# Exploring a nanobody interface with a Deinococcus DUF6924 protein

The starting design is a 123-residue nanobody that meets its target, a DUF6924 domain-containing protein from Deinococcus, with all three CDR loops and a little of its framework. The target sequence may be just one domain of the protein.

Target: MPFTLPEPDDLTSLLVRTDYSDNDSWQTALAAATAPVQLAEMPTPFVARFTIVEHADYDGLSIAALSAALHDSALNELFVVDKVSTTEEEHTLLVVHVDEADGGAIHSFRVSPEYAWAVQNNLCLANMDFQEFAVNVDRDGVYRGGSTPTSSDGA

Starting nanobody: QVQLVESGGGLVQAGGSLRLSCAASGRGFSTFGMAWFRQAPGKEREFVAAVSLLGEPDYADSVKGRFTISRDNAKNTVFLQMNSLKPEDTAVYYCAALVLELGPGPHKFRLYWGQGTQVTVSS

Structure prediction before any mutation:
């Protein structure tokens, strides 16, 4: 039977685990993505809210497979903890979207865990579009808040 | 540029109610967290209430059960319904918003503050 996405809990986004090689690395990546973020004088931290999707059959699912499942669902996007998330020190998340928009639309980008809350909160409520984040990724394809690089930035 | 404009302050008797509002205006931005702070004369500014983009509220202990924060994401507006007001609630109330400015050039999260609105609760 085809891969089928569950309904997320209220005000959460789905976070799909696709790397099952090391449970400790998974827990580390998950903890990074859900860590509260304290900004400026805002005393209440910001946090991404996820419904966790785990199943042994999801190990190594491709973006194509995730996109197909998303297309067959009522959801607009999902978050993924994949092998990049678990093995690289930054623990970036993959964000996947399927859109009926014309060609040129970006179907995935990566987000640093420090900014996962911003992406999740806005997409969950359709307050910002997937593309509004995707076009603001750094040169390496990772969204880090659209921060200004150092003065050495040749962009 | 983003501007936060508060309204709804005034003079009220103890036990009364007021509703504050704060609208973010400008071009090319998105609001994330919005909050109310207050400052009484001779005191430091203190947290009152905050609401996430998801509508999740948080309150200072001194106002729990009496104040309700809410927001209208389409209008970038936050509200503070203040009930059962006490003289110790007298202060200038400031709106704050964590904003992402969109458009050409570097994108940054910036914390913006309103000008404040006076709330005076007489005994």
């Amino acid at each position: 039977m085809p891969f089928t996405l569950p309904e997320p809990d209220d005000l959460t986004s789905l976070l799909v685990r696709t790397d099952y090689s090391d449970n400790d690395s998974w827990q580390t990546a998950l903890a990074a993505a859900t860590a509260p973020v304290q900004l400026a004088e805002m005393p209440t931290p910001f946090v991404a809210r996820f419904t966790i999707v785990e199943h042994a059959d999801y190990d190594g699912l491709s973006i194509a497979a995730l996109s197909a499942a998303l297309h067959d669902s009522a959801l607009n996007e999902l978050f993924v903890v994949d092998k990049v998330s678990t093995t690289e020190e930054e623990h970036t998340l993959l964000v996947v979207h399927v859109d009926e928009a014309d060609g040129g639309a970006i179907h995935s980008f990566r987000v640093s865990p420090e900014y996962a809350w911003a992406v999740q909160n806005n997409l969950c409520l359709a307050n910002m579009d997937f593309q509004e984040f995707a076009v603001n990724v750094d040169r390496d394809g990772v969204y880090r808040g659209g921060s200004t690089p150092t003065s050495s930035d040749g962009a | 540029q983003v501007q936060l404009v508060e309204s709804g302050g005034g003079l009220v008797q103890a036990g009364g109610s007021l509703r504050l509002s704060c609208a973010a205006s400008g071009r090319g931005f998105s609001t994330f967290g919005m909050a109310w702070f207050r400052q009484a004369p001779g005191k430091e500014r203190e947290f009152v209430a905050a609401v996430s983009l998801l509508g999740e509220p948080d309150y200072a202990d001194s106002v729990k059960g009496r104040f309700t924060i809410s927001r209208d994401n389409a209008k970038n507006t936050v509200f503070l319904q203040m009930n059962s007001l006490k003289p110790e609630d007298t202060a200038v109330y400031y709106c704050a918003a964590l904003v992402l400015e969109l458009g050409p050039g570097p994108h940054k999260f910036r914390l913006y503050w309103g000008q404040g609105t006076q709330v005076t609760v007489s005994s």

Numbering is sequential along each chain and follows no antibody scheme. CDR1 and CDR2 lie against a largely helical stretch of the target from W117 to M128. CDR3 reaches that stretch, the target's loop from L39 to F46, and its N136 and G146.

Every structure and outcome here comes from computation, and no affinity has been measured. Each design makes one mutation in the template, the best nanobody so far, and is compared with it.

## Design 1: F109I

Problem: F109 in CDR3 packs against target Y115 and W117. What happens when isoleucine replaces the ring?

Solution: The predicted effect is neutral, so the template stays. I109 loses target W117 and only grazes Y115, which suggests that aromatic packing is not essential here.

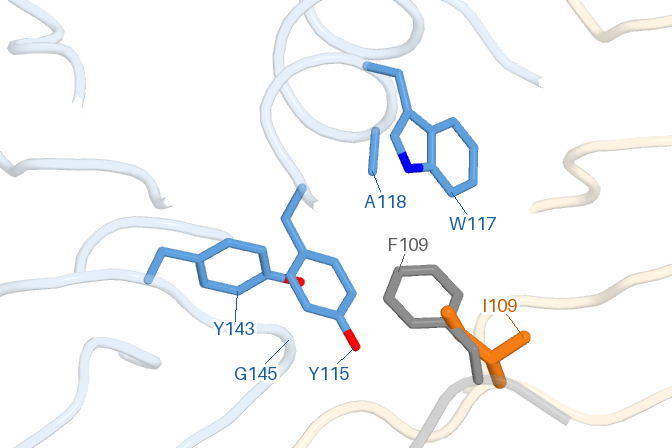
F109I near target Y115 and W117, with the old side chain gray, the new one orange and target residues blue. Only one of the repeated predictions is pictured each time, with dashes for its possible hydrogen bonds; some don't hold up in repeat predictions, and the text doesn't count them.

## Design 2: S30I

Problem: S30 in CDR1 hydrogen-bonds to target N127 and rests against M128. How does a hydrophobic side chain compare?

Solution: Predicted stability hardly changes, and S30 is kept. The variant cannot be placed reliably on the target, so what isoleucine touches is unknown.

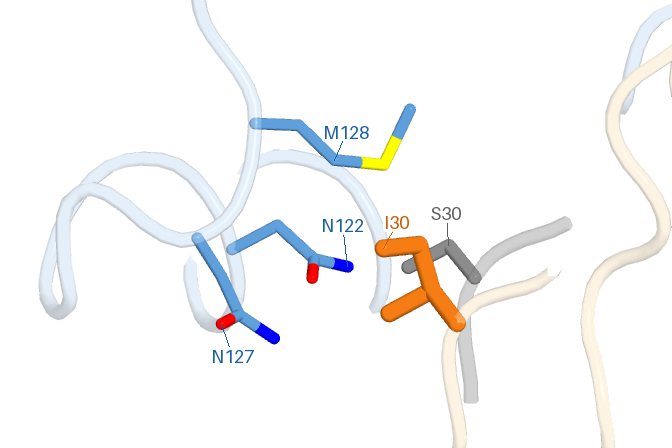
S30I with target N122, N127 and M128.

## Design 3: L98I

Problem: L98 in CDR3 sits against target L39 and F46. Does swapping it for its isomer matter?

Solution: The mutation is predicted to destabilize the complex and is dropped. Its pose is uncertain, but isoleucine branches closer to the backbone and may fit this hydrophobic patch less well.

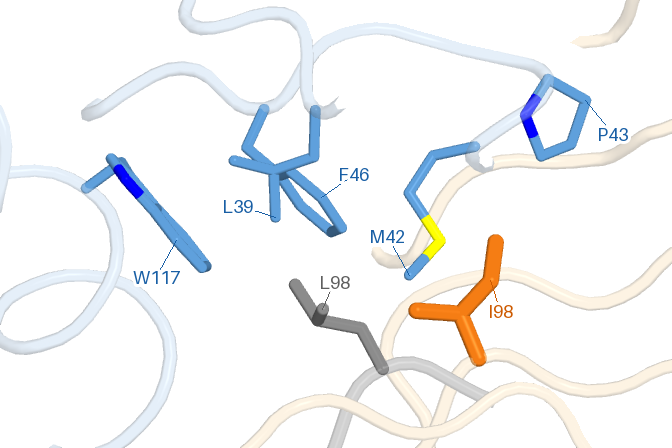
L98I with target L39, M42 and F46.

## Design 4: L54V

Problem: L54 in CDR2 lies on N121 and L125 of a target helix. What does shortening it to valine do?

Solution: The predicted effect is negative, and leucine stays. No dependable pose emerges, though valine may simply be too short to cover target L125.

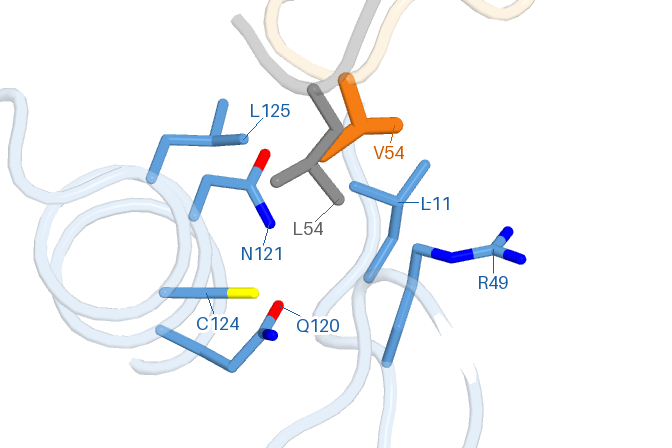
L54V with target N121 and L125.

## Design 5: S30R

Problem: Serine 30 of the nanobody touches target N127 and M128. What would a long, positively charged arginine do in its place?

Solution: S30R is predicted to stabilize the complex and enters the template. R30 still packs against target M128, and although the hydrogen bond to N127 is absent, it forms a salt bridge with E132. Reaching a carboxylate beyond serine's range is the likely source of the gain.

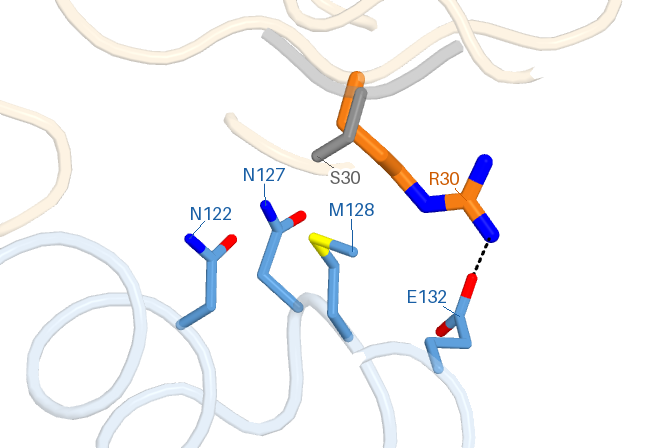
S30R with target N127, M128 and E132.

## Design 6: R30L

Problem: The template's R30 lies along target M128 and pairs with E132. How does leucine fare there?

Solution: The predicted effect is strongly negative, so R30 remains. The pose is unreliable, but leucine cannot form a salt bridge. Together with S30I, this suggests that hydrophobic bulk alone does not supply arginine's advantage.

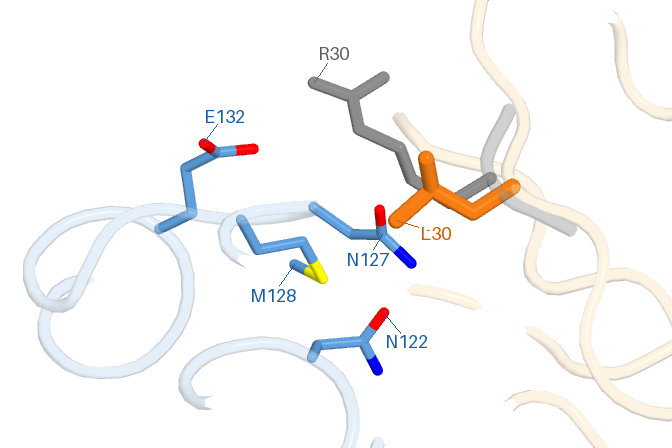
R30L with target M128 and E132.

## Design 7: L98K

Problem: The nanobody's L98 contacts target L39 and F46. What follows from putting lysine there?

Solution: Lysine is predicted to destabilize the complex severely, and the template is unchanged. With no trustworthy pose, the reason is an inference: burying a charge between hydrophobic side chains costs it the surrounding water and offers no partner in return.

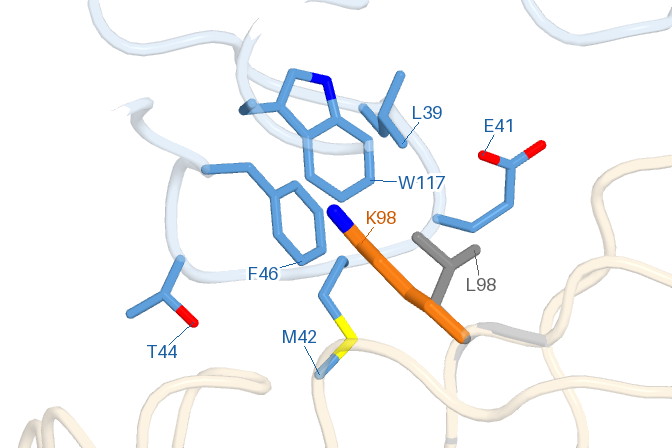
L98K laid onto the template's pose, with target L39, M42 and F46.

## Design 8: L98I with R30 present

Problem: L98 still packs against target L39 and F46. How does isoleucine compare now that the template carries R30?

Solution: Again the predicted effect is negative, and L98 is retained. This time I98 can be placed, touching target L39 and F46 as well as M42. The contacts do not explain the loss, though leucine's shape may be the more comfortable fit.

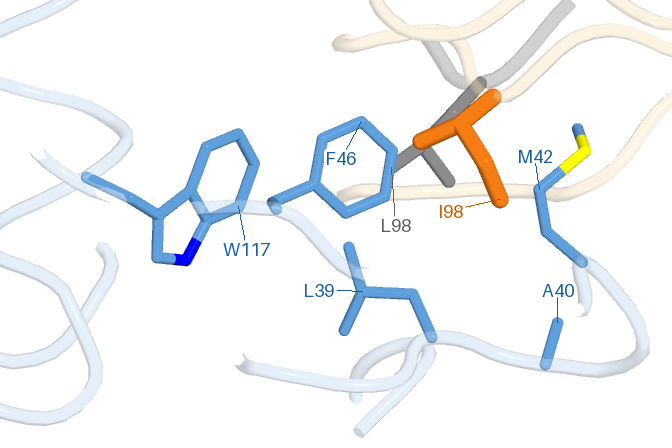
L98I with target L39, M42 and F46.

## Design 9: E56R

Problem: E56 in CDR2 forms a salt bridge with R49 on a target strand. What does reversing its charge do?

Solution: The reversal is predicted to destabilize the complex and is not kept. The pose is in doubt, but repulsion between the new arginine and target R49 is a plausible cause.

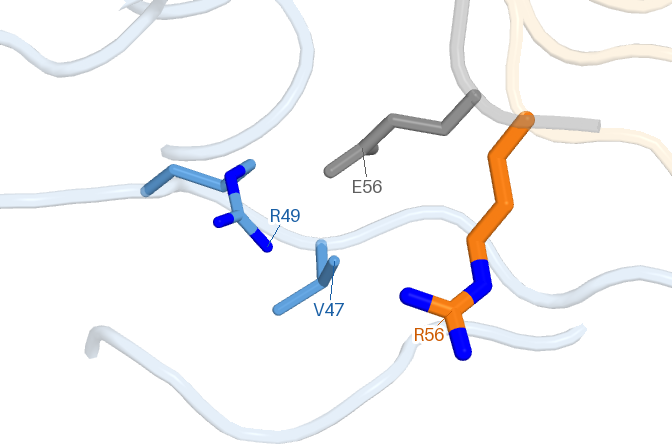
E56R with target V47 and R49.

## Design 10: E56G

Problem: Glycine would remove the side chain with which E56 pairs with target R49. How does the complex respond?

Solution: The predicted effect is about nil, so the template keeps E56. G56 makes no lasting contact, and the nanobody's L53 leaves target N122. Meanwhile its S52 meets target F46, and its L54 touches L11 and makes a backbone hydrogen bond to R49. These gains may offset the lost salt bridge, so E56R probably suffers from more than that loss.

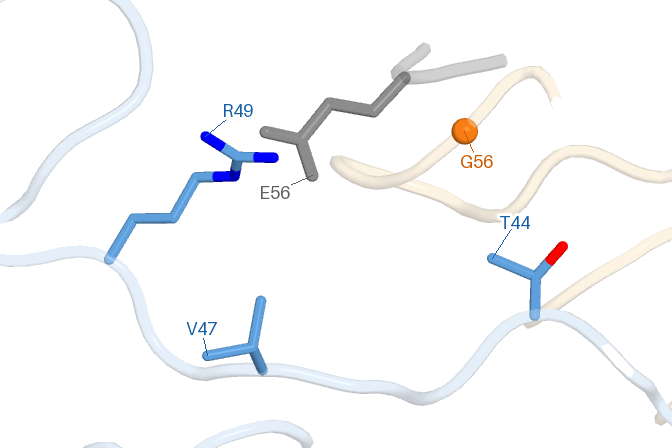
E56G with target T44, V47 and R49.

## Design 11: F109H

Problem: F109 rests on target Y115 and W117. What happens with histidine, a smaller and more polar ring?

Solution: The predicted effect is negative, leaving F109 in place. H109 touches target Y115 but not W117. Elsewhere, the nanobody's P106 gains target P149 and its L54 loses R49. Isoleucine also gave up W117, with no such penalty on the earlier template, so histidine's polarity is the likelier problem.

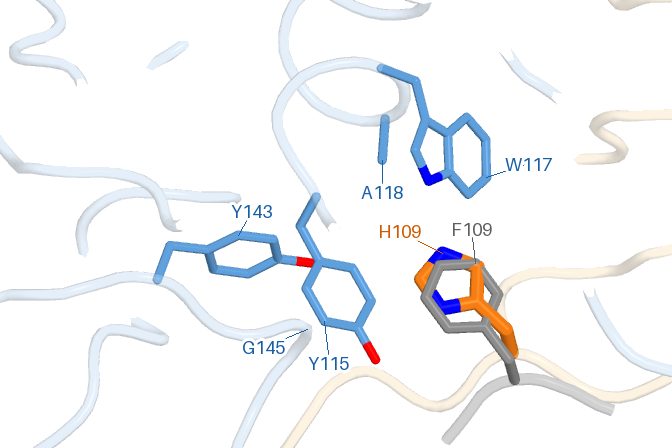
F109H with target Y115 and W117.

## Design 12: L111D

Problem: In this template, L111 of CDR3 packs against target E41 and M42. How does aspartate do there?

Solution: L111D is predicted to destabilize the complex and is set aside. D111 merely brushes target E41 and loses M42, while the nanobody's S52 picks up F46. Aspartate probably both gives up hydrophobic packing and brings like charges together.

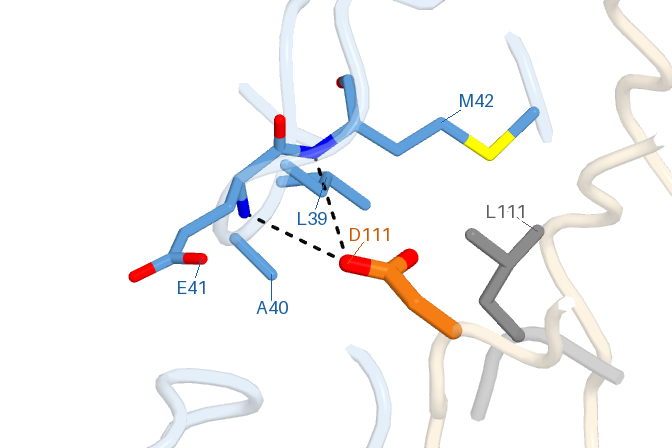
L111D with target A40, E41 and M42.

## Design 13: L54R

Problem: The template's L54 contacts target R49, N121 and L125. What is the effect of arginine here?

Solution: The predicted effect is large and negative, so L54 stays. No pose is convincing, but arginine would put a positive charge near target R49 and L125. Since valine also fell short, the site seems to suit a nonpolar side chain of leucine's length.

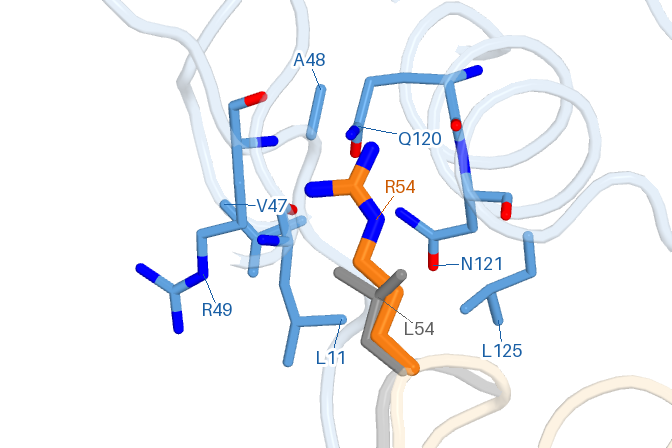
L54R laid onto the template's pose, with target R49, N121 and L125.

## Design 14: F32W

Problem: F32 in CDR1 packs against the target's helical residues W117, A118 and N122. What does enlarging it to tryptophan do?

Solution: Tryptophan is predicted to destabilize the complex greatly and is discarded. The variant has no well-defined pose, but the larger ring system may not fit against the helix.

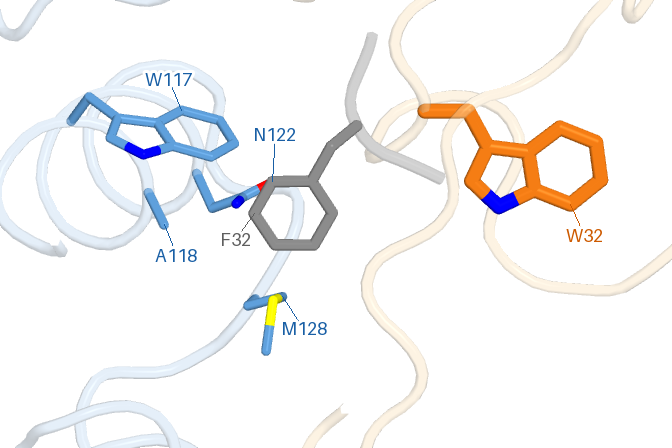
F32W with target W117, A118 and N122.

## Design 15: F32L

Problem: Leucine is smaller than F32, which touches target W117, A118 and N122. How does it compare?

Solution: The predicted effect is strongly positive, and F32L joins R30 in the template. Of those target residues, L32 keeps only W117. However, H107 in CDR3 now packs against target F133 and hydrogen-bonds to Y143 and the backbone of E132. Less bulk at position 32 may let CDR3 settle more closely, which would also fit the tryptophan result.

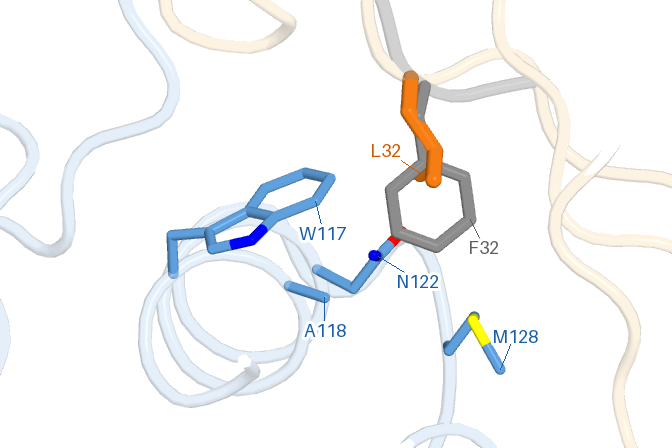
F32L with target W117, A118 and N122.

## Design 16: A35M

Problem: The nanobody's A35 touches target M42. What happens when it grows to methionine?

Solution: A35M is predicted to destabilize the complex sharply, so alanine is kept. M35 still touches target M42, but the pose shifts. The nanobody's L32, L53 and L98 gain target F46, N127 and E41, respectively, while its F37, A50 and P106 lose P43, T44 and G146. The longer side chain probably wedges the partners out of their earlier fit.

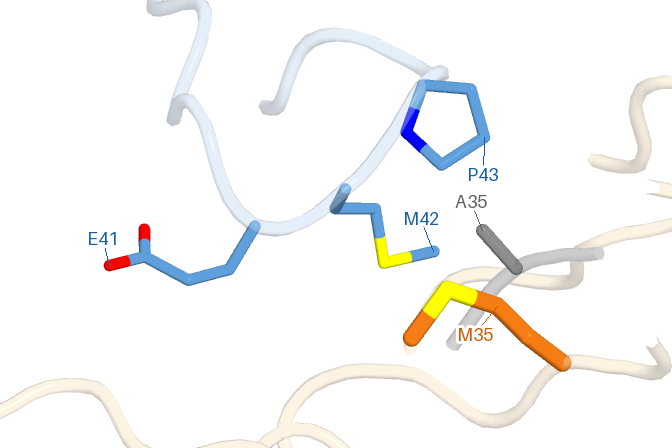
A35M with target E41, M42 and P43.

## Design 17: S52L

Problem: S52 in CDR2 has no persistent contact with the target. What does leucine do at this position?

Solution: The predicted effect is positive, and S52L is carried forward. L52 packs against target T44 and F46, while the nanobody's L32 gains F46 and its L54 gains L11. Its A50 leaves target T44, and its E56 no longer pairs with R49. The added hydrophobic packing appears to outweigh those losses, consistent with the indifference to E56G.

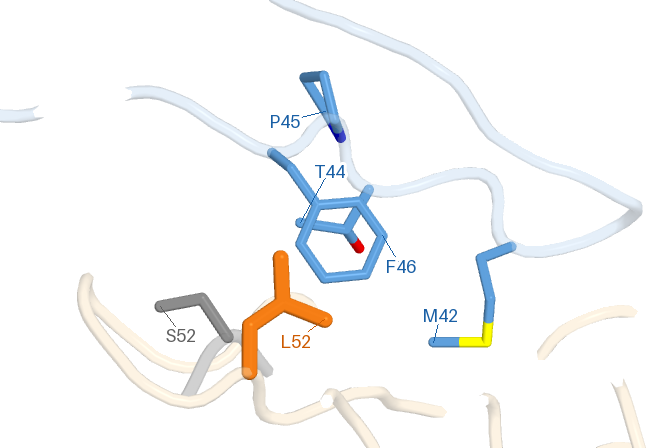
S52L with target T44 and F46.

## Design 18: H107E

Problem: H107 in CDR3 packs against target F133, N136 and Y143, and hydrogen-bonds to N136, Y143 and the backbone of E132. How does glutamate compare?

Solution: The predicted effect is strongly negative, and H107 stays. E107 holds no stable contact and the pose moves. The nanobody's L100 gains target F133 and its K108 gains Y115 and G145, but its F109 loses A118 and G145 and its L111 loses A40. Glutamate lacks histidine's ring and side-chain hydrogen-bond donor, so it probably cannot anchor the loop.

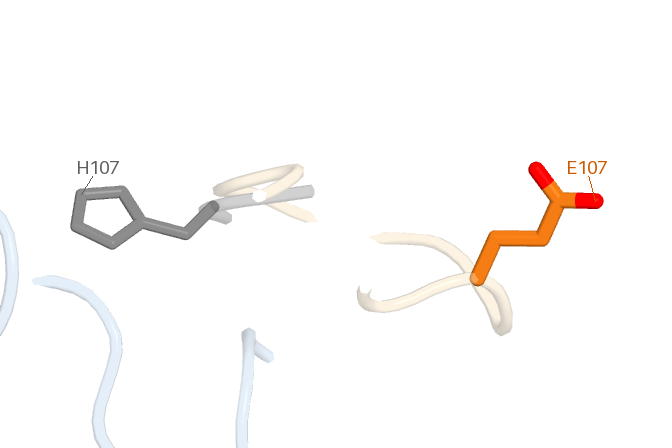
H107E, with the template laid onto the new pose and no target residues drawn.

## The resulting nanobody

The best design overall is design 17, carrying S30R, F32L and S52L. Its interface is modelled with confidence, and together these mutations are predicted to stabilize the complex greatly relative to the start.

Final nanobody: QVQLVESGGGLVQAGGSLRLSCAASGRGFRTLGMAWFRQAPGKEREFVAAVLLLGEPDYADSVKGRFTISRDNAKNTVFLQMNSLKPEDTAVYYCAALVLELGPGPHKFRLYWGQGTQVTVSS

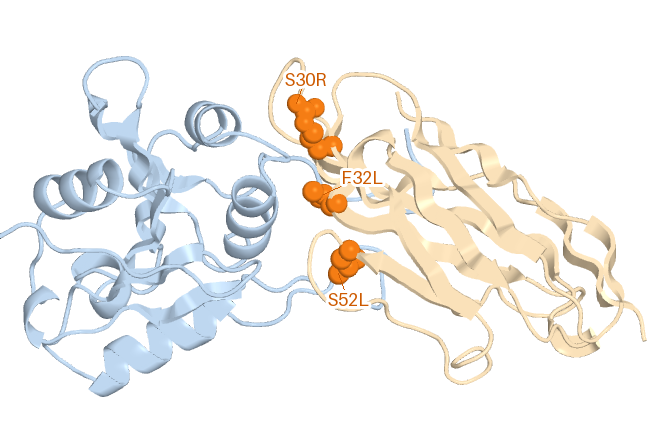
The whole final complex, with the target pale blue, the nanobody pale orange and side chains that differ from the start as orange spheres.

## What this target wants from a binder

The predictions favor hydrophobic side chains of moderate size across much of the interface. On the target's L39 to F46 loop, that means leucine at nanobody positions 52, 98 and 111, with a small alanine at 35 next to target M42. Leucine is also preferred at 32, against target W117 and F46, and at 54, against target N121 and L125. Position 109 accepts phenylalanine or, in the starting design, isoleucine.

The favored polar anchors are arginine at 30, which reaches target E132, and histidine at 107, which combines packing and hydrogen bonds around target F133, N136 and Y143. The salt bridge from position 56 to target R49 appears dispensable.

The predictions disfavor extra bulk at 32 and 35, β-branched replacements at 54 and 98, and positive charge at 54 and 56 near target R49. They also argue against lysine at 98, histidine at 109, aspartate at 111, and giving up either polar anchor.